The target was the Phage-Barnase-EndoU-ColicinE5/D-RelE like nuclease 3 domain-containing protein from Eubacterium.

Target sequence: MVVLGYISEEIINTLRLDLSPGAPIYIGESNIRHMKKSHPEDYKRYRHLLKEILNDPDYVGINPSDQSIEFVKEIQMEDEFIKVAVRVSRNGKHYARTLYKLNTRRTLNFIRDGKLLKIDRKH

Starting minibinder sequence: QSIDEEELFFTEEELKLFKESAEMIKSLSEKEYKELIKELSKNASKRAVKYIRKVYYGLKRGGKIPGYISLDAIRRIYKILKKILKKR

The predicted pose of the binder on its target:
């Protein structure tokens, strides 16, 4: 079990989460196995970016059906949006569960409709 | 970044590929850079070409390659770079 990143205060405030800032995001062998099985080509292409997507997302949202936290990164070289979904398990810890490429048109609609919220990292 | 985390998500071959590609891009002349862009433009969007331009000039100024690229794209770029540099 490895820590991939942390849920920042900005994400907590943006999504109005009931969490303390800096909650760790874990990944275990079963999560990796699931990612490989469910979307093998997306895993192969983007597994090296898991930490970057979780720690520096462009957009975040909540999936209303299972309450997972969605971390979305726009990959400019490929014109693709890549999602990592994080869910709380029974032990209270957050785990990265899925990694896959989103449909671009649907993602743009979600952004327009406020279902995916832009993270603004101005300094 | 710890070496254990890199081994979890990158193979040693992939890390070598990424590092070598960055050094090759940094070493390109303007003529060689234009050849790279020409080869990439055959299958890349205008947005992707603009991204690579940002990478090239950023590296010339001592910057780093952003980590926002797929592994298959890195492999394709590496093959093109090897071909360009072989002509020297």

All structures and binding changes were predicted by a computational model, not measured.

## Mutant 1

Substituting G to D at position 67, in a binder loop, left predicted affinity about the same. The glycine had only grazed target L49. The aspartate sat near the like charge of target E52, and binder A48 lost its packing against target M77, yet neither change carried an evident cost. The starting design remained the template.

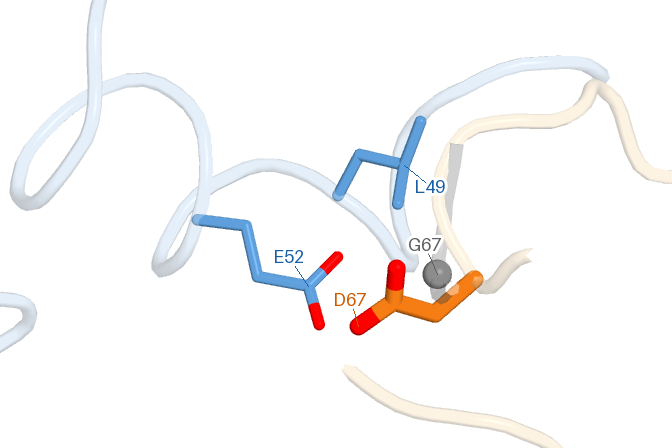
G to D at position 67, with the old side chain in gray, the new one in orange, and target L49 and E52 in blue. Here and below, any dashes link polar atoms that lie close in one sampled model; the description keeps to bonds found in a majority of the models.

## Mutant 2

S to K at loop position 45 was expected to hurt binding. The serine had hydrogen-bonded to target D79. Lysine might seem a natural partner for aspartate, but the mutant could not be placed reliably on the target, suggesting that a short hydroxyl side chain suited this spot better than a long, charged one.

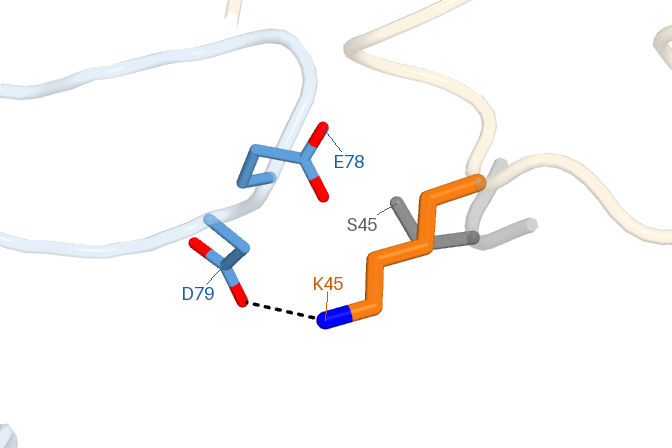
S to K at position 45, beside target E78 and D79.

## Mutant 3

With L to K at position 71, in helix 5, predicted affinity was lower. The leucine had rested against target H48 while its backbone hydrogen-bonded to that of target R45. No dependable binding mode emerged for the mutant, possibly because a positive charge was unwelcome beside target K44, R45 and R47.

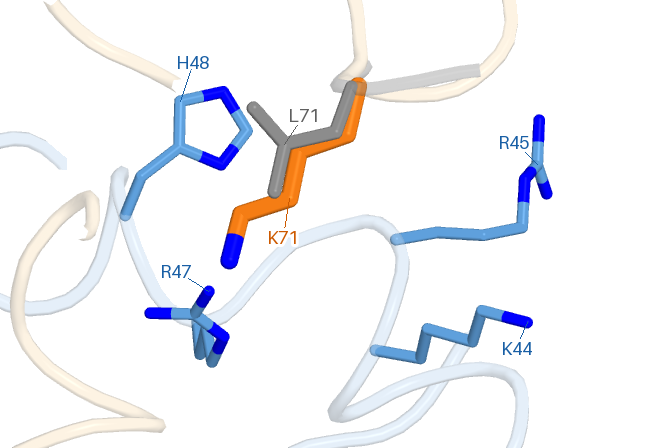
L to K at position 71, overlaid on the template's pose, with target K44, R45, R47 and H48.

## Mutant 4

R to Q at position 47 (helix 4) plus D to N at position 72 (helix 5) was inferior by the score. Binder R47 had formed salt bridges with target E74 and D79, and binder D72 with target R45. Neutral amides cannot form such bridges, which may explain the mutant's uncertain placement, though neither substitution was tested alone.

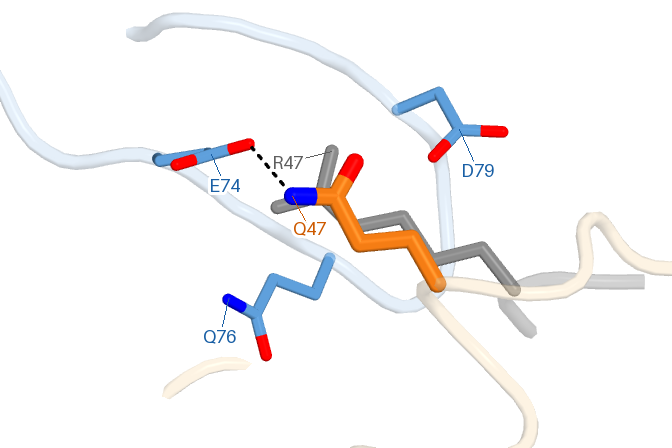
R to Q at position 47, with target E74, Q76 and D79.

## Mutant 5

Combining S to E at loop position 70 with D to N at position 72 lowered predicted affinity. Binder S70 had nestled among target R45, Y46 and E78, hydrogen-bonding to the last. The new contacts were unresolved, but glutamate plausibly repelled target E78, while asparagine gave up the charge paired with target R45.

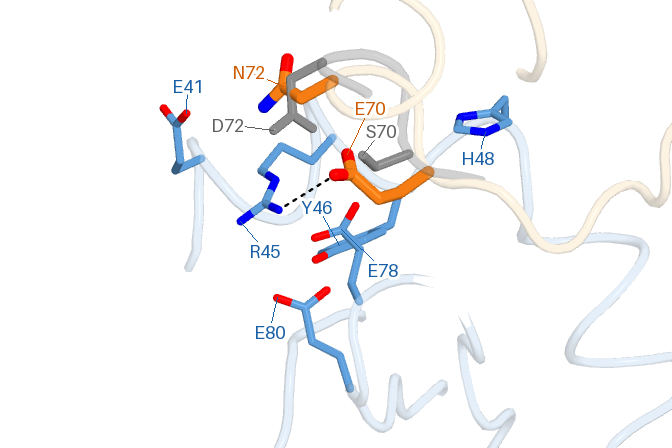
S to E at position 70 and D to N at position 72, near target R45, Y46 and E78.

## Mutant 6

Together, E to V at position 5 (helix 1) and S to L at position 45 were expected to hurt. Binder E5 had made no consistent contact, whereas S45 had bonded to target D79. The mutant's pose was uncertain. Leucine's lack of a hydroxyl seemed the likelier cause, although the valine could not be excluded.

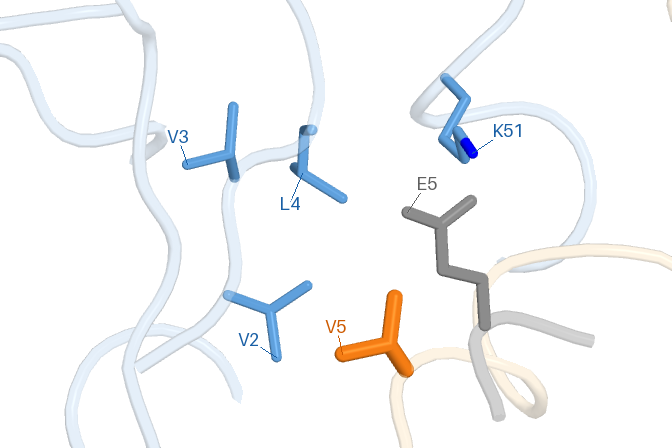
E to V at position 5, overlaid on the template's pose, with target V2, V3, L4 and K51.

## Mutant 7

For G to F at position 67 with S to E at position 70, predicted affinity was far lower. One loop had gained a bulky ring near target L49 and an acid where serine had bonded to target E78. Crowding and repulsion were both plausible, but the modelled complex was too uncertain to distinguish them.

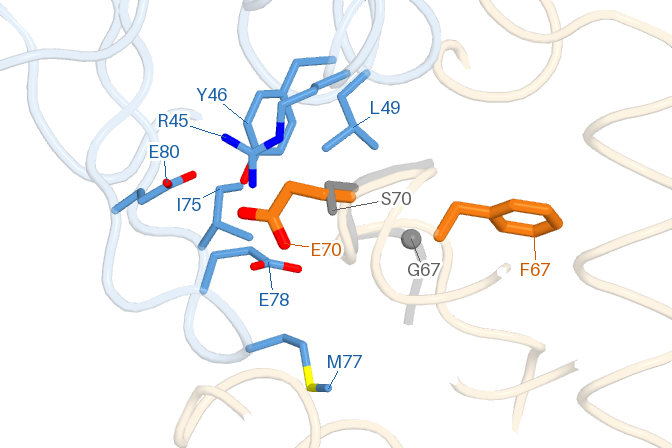
G to F at position 67 and S to E at position 70, overlaid on the template's pose, near target Y46, L49, M77 and E78.

## Mutant 8

E to N at position 14 (helix 2) with D to Q at position 72 was far inferior by the score. The two acids had formed salt bridges with target R47 and R45, respectively. The mutant found no convincing pose, consistent with these target arginines favoring acidic partners.

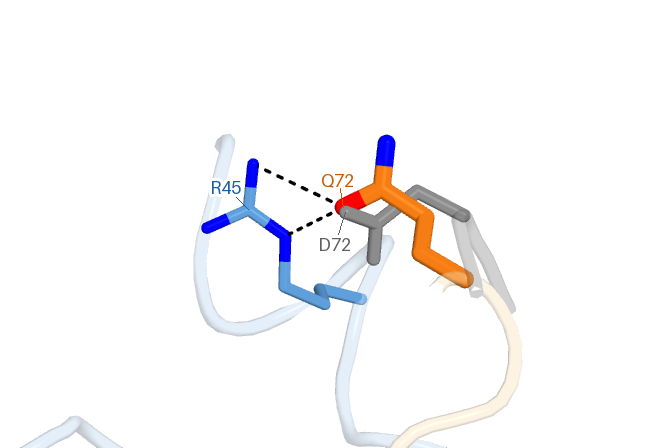
D to Q at position 72, with target R45.

## Mutant 9

E to Q at position 14, R to M at position 47 and A to L at position 48 were jointly expected to hurt. They removed the charges paired with target R47, E74 and D79, and enlarged a helix 4 residue lying against target M77. Without a trustworthy pose, the loss could not be traced to any one of them.

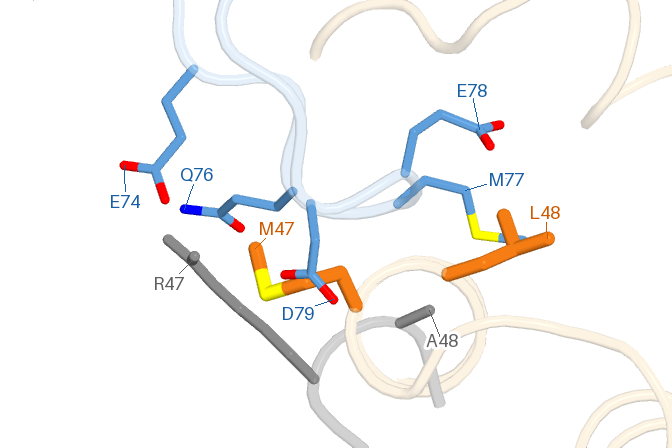
R to M at position 47 and A to L at position 48, overlaid on the template's pose, near target E74, M77 and D79.

## Mutant 10

F to L at loop position 10 with I to F at position 52 (helix 4) gave higher predicted affinity. Binder L10 still lay against target H48, and F52 against target M77. Aromatic rings often pair well with methionine, so a better fit there was possible, though not isolated. Elsewhere, binder D72 no longer sat near the like charge of target E78, and binder R47 stopped packing against target D79. This mutant became the template.

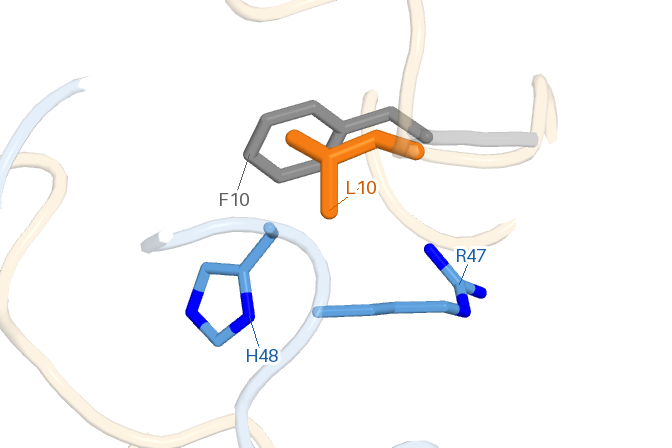
F to L at position 10, with target R47 and H48.

## Mutant 11

The combination of E to L at position 5, E to R at position 14 and F to M at position 18 (helix 2) was expected to hurt greatly. In the new template, binder E5 formed a salt bridge with target K51 and E14 with target R47, while F18 only brushed target H48. Removing one charge and reversing the other probably explained why no reliable complex emerged.

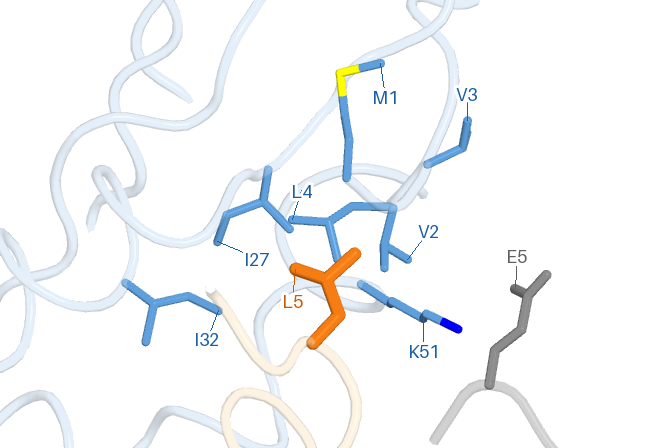
E to L at position 5, overlaid on the template's pose, near target V2, L4 and K51.

## Mutant 12

A mutant carrying F to S at position 9 and I to P at position 69, both in loops, plus L to A at position 71 was superior by the score. Binder F9 had packed against target L4 and L50, whereas S9 only skimmed target R47 and H48. However, binder E7 gained hydrogen bonds to target Y43 and a salt bridge to target R47, which binder E14 relinquished.

Binder P69 kept the backbone hydrogen bond to target H48, perhaps while stiffening the loop. At position 71, contact shifted from target H48 to packing and a backbone hydrogen bond with target R45. The contributions could not be separated, and all three substitutions entered the template.

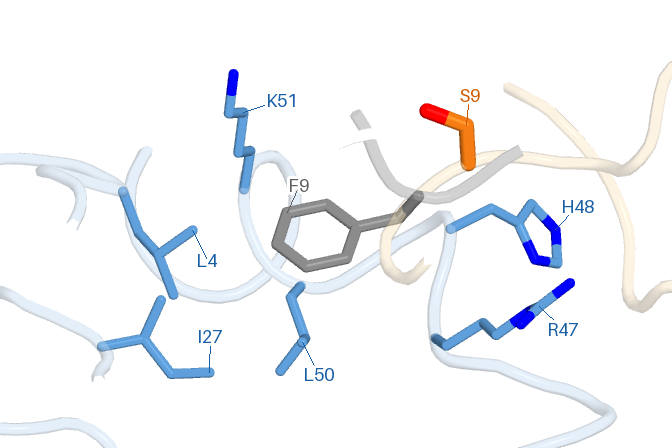
F to S at position 9, near target L4, R47, H48 and L50.

## Mutant 13

After E to Q at position 7 (helix 1) and A to L at position 48, predicted affinity was lower. Binder Q7 kept the backbone hydrogen bonds to target Y43 and R47 and touched target I32, but salt bridges to target K36 and R47 gave way to a hydrogen bond with K36. Binder L48 met target M77, as alanine had. Either the lost charge or the added bulk could have been responsible.

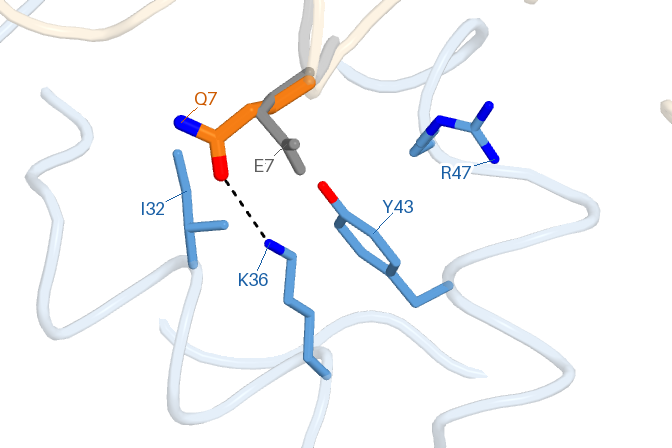
E to Q at position 7, with target I32, K36, Y43 and R47.

## Mutant 14

R to S at position 47 with A to M at position 71 proved far inferior by the score. Binder S47 offered only a hydrogen bond to target D79 in place of salt bridges to E74 and D79, a likely cost. Binder M71 kept the backbone bond to target R45 but leaned on target H48 instead. The binder's N-terminal contacts also rearranged, with I3 leaving the target as D4 and L8 gained packing.

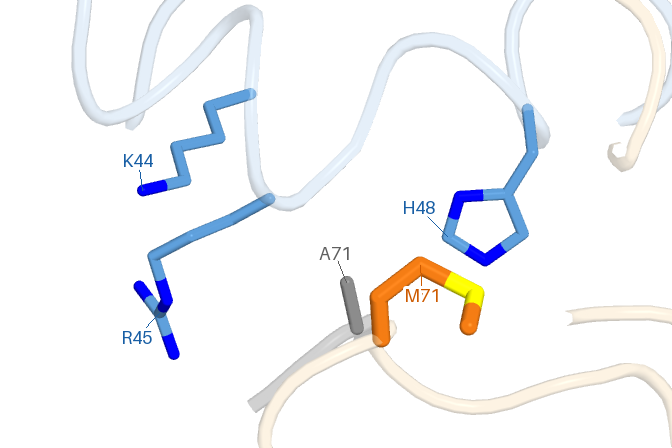
A to M at position 71, with target K44, R45 and H48.

## Mutant 15

D to E at position 4 (helix 1) and D to E at position 72 were together expected to help. Binder D4 had lacked a stable contact, but the longer E4 hydrogen-bonded to the backbone of target M1 and packed against target V2, G28 and I32. Binder L8 settled against target L4, I27 and Y43 as binder I3 lost its packing.

These gains apparently outweighed the drawbacks: binder E4 lay near the like charge of target E29, and E72 lost the salt bridge to target R45 while approaching target E78. Both substitutions were carried forward.

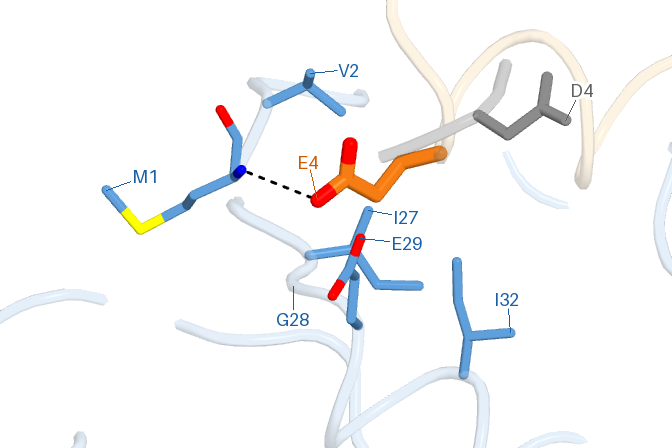
D to E at position 4, near target M1, V2, G28, E29 and I32.

## Mutant 16

With S to I at position 70, E to Y at position 72 and A to N at position 73, predicted affinity was much lower. All three enlarged residues near target E78, around the start of binder helix 5, and isoleucine removed the hydroxyl that had bonded to it. Crowding and the missing bond were reasonable suspects, although the mutant's placement was unresolved.

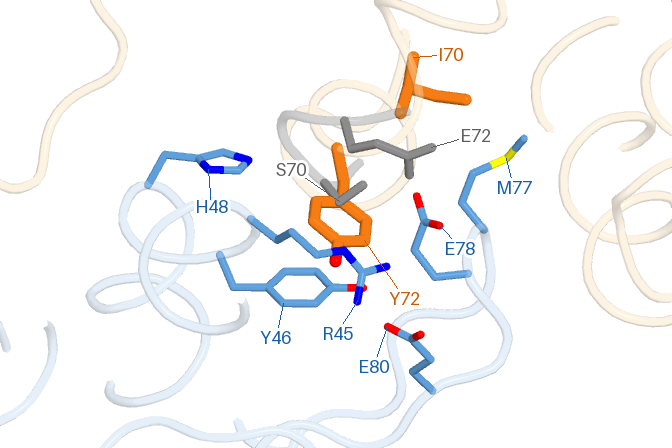
S to I at position 70 and E to Y at position 72, overlaid on the template's pose, near target R45, Y46 and E78.

## Mutant 17

On its own, A to L at position 48 was expected to hurt severely. The alanine had lightly touched target Q76, M77 and D79. Leucine packed against M77 and binder E72 gained a salt bridge to target R45, but binder S45 lost its hydrogen bond to target D79 and binder E7 its packing against target K36 and Y43. The larger side chain seemed to shift the binder's seating across the interface.

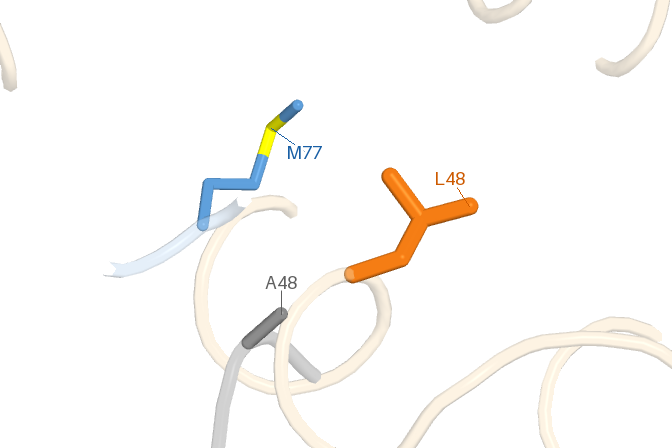
A to L at position 48, with the template overlaid on the mutant's pose, beside target M77.

## Mutant 18

S to F at position 9 with Y to I at loop position 68 was far inferior by the score. Binder S9 had made a backbone hydrogen bond to target R47, and Y68 had rested on target H48. No clear pose was obtained. Phenylalanine had been accommodated at position 9 earlier, so either it no longer suited the altered neighborhood or losing the tyrosine was costly, or both.

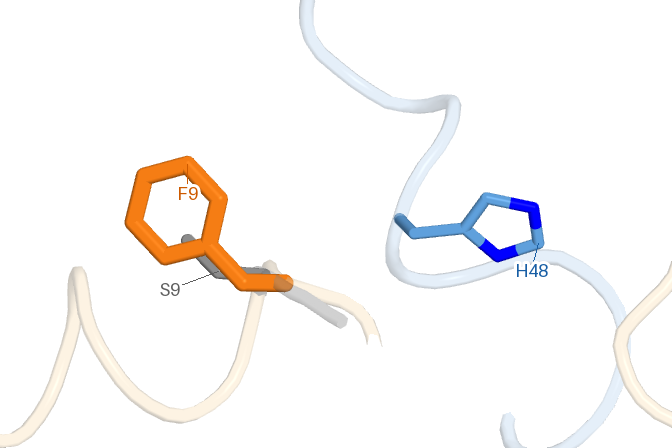
S to F at position 9, with target H48.

## Mutant 19

S to T at position 45 gave higher predicted affinity and was kept. Like serine, threonine hydrogen-bonded to target D79 and packed against it, so the contacts did not explain the gain. Its branched side chain may have steadied the loop while retaining the hydroxyl that lysine and leucine lacked.

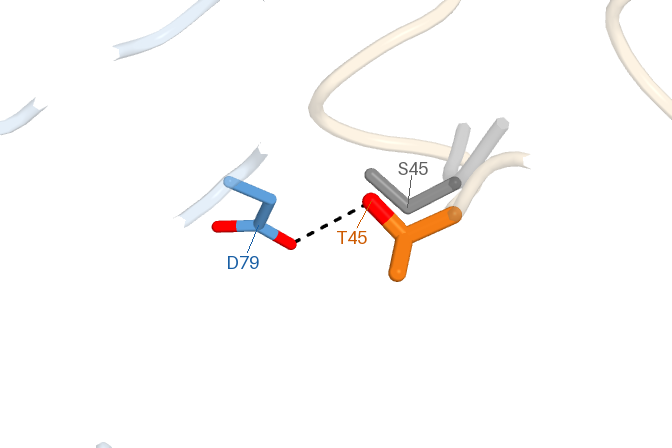
S to T at position 45, with target D79.

## Final design

Mutant 19 was the best design, with far higher predicted affinity than the start. It combined the substitutions of mutants 10, 12, 15 and 19.

Final sequence: QSIEEEELSLTEEELKLFKESAEMIKSLSEKEYKELIKELSKNATKRAVKYFRKVYYGLKRGGKIPGYPSAEAIRRIYKILKKILKKR

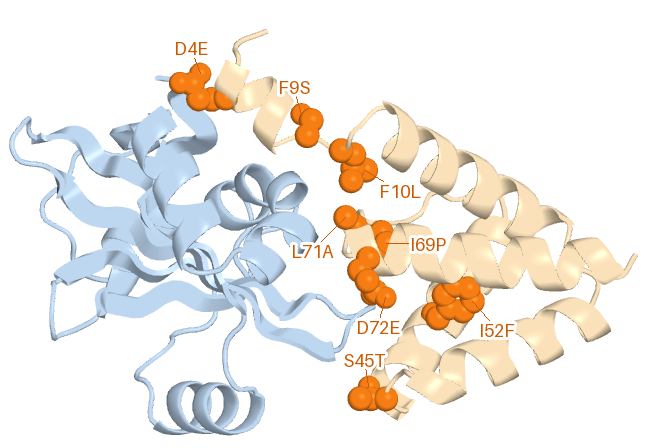
The final complex, with the target in pale blue, the binder in pale orange and side chains differing from the start as orange spheres.

## What the predictions favored

In binder helix 1, the predictions favored long acids alongside a hydrophobic anchor. E4 reached target M1 and V2, E7 paired with target K36 and Y43, and L8 lay among target L4, I27, I32, Y43 and L50. In helix 2, binder E14 formed a salt bridge with target R47.

The target's stretch from E74 to D79 was best met by positive charge at binder position 47, a short hydroxyl side chain at 45, preferably threonine, and a small residue at 48. The rings of binder Y51 and F52 covered target M77, and binder R76 paired with target E78.

Around target R45 and H48, the favored design used packing from binder L10 and Y68, backbone hydrogen bonds from P69 and A71, and a compact S70 bonded to target E78.

The clearest things to avoid, each tested alone, were lysine at binder position 45 or 71 and leucine at 48. Combinations that neutralized or reversed the charge at binder position 7, 14, 47 or 72, or enlarged S70, also consistently lowered predicted affinity.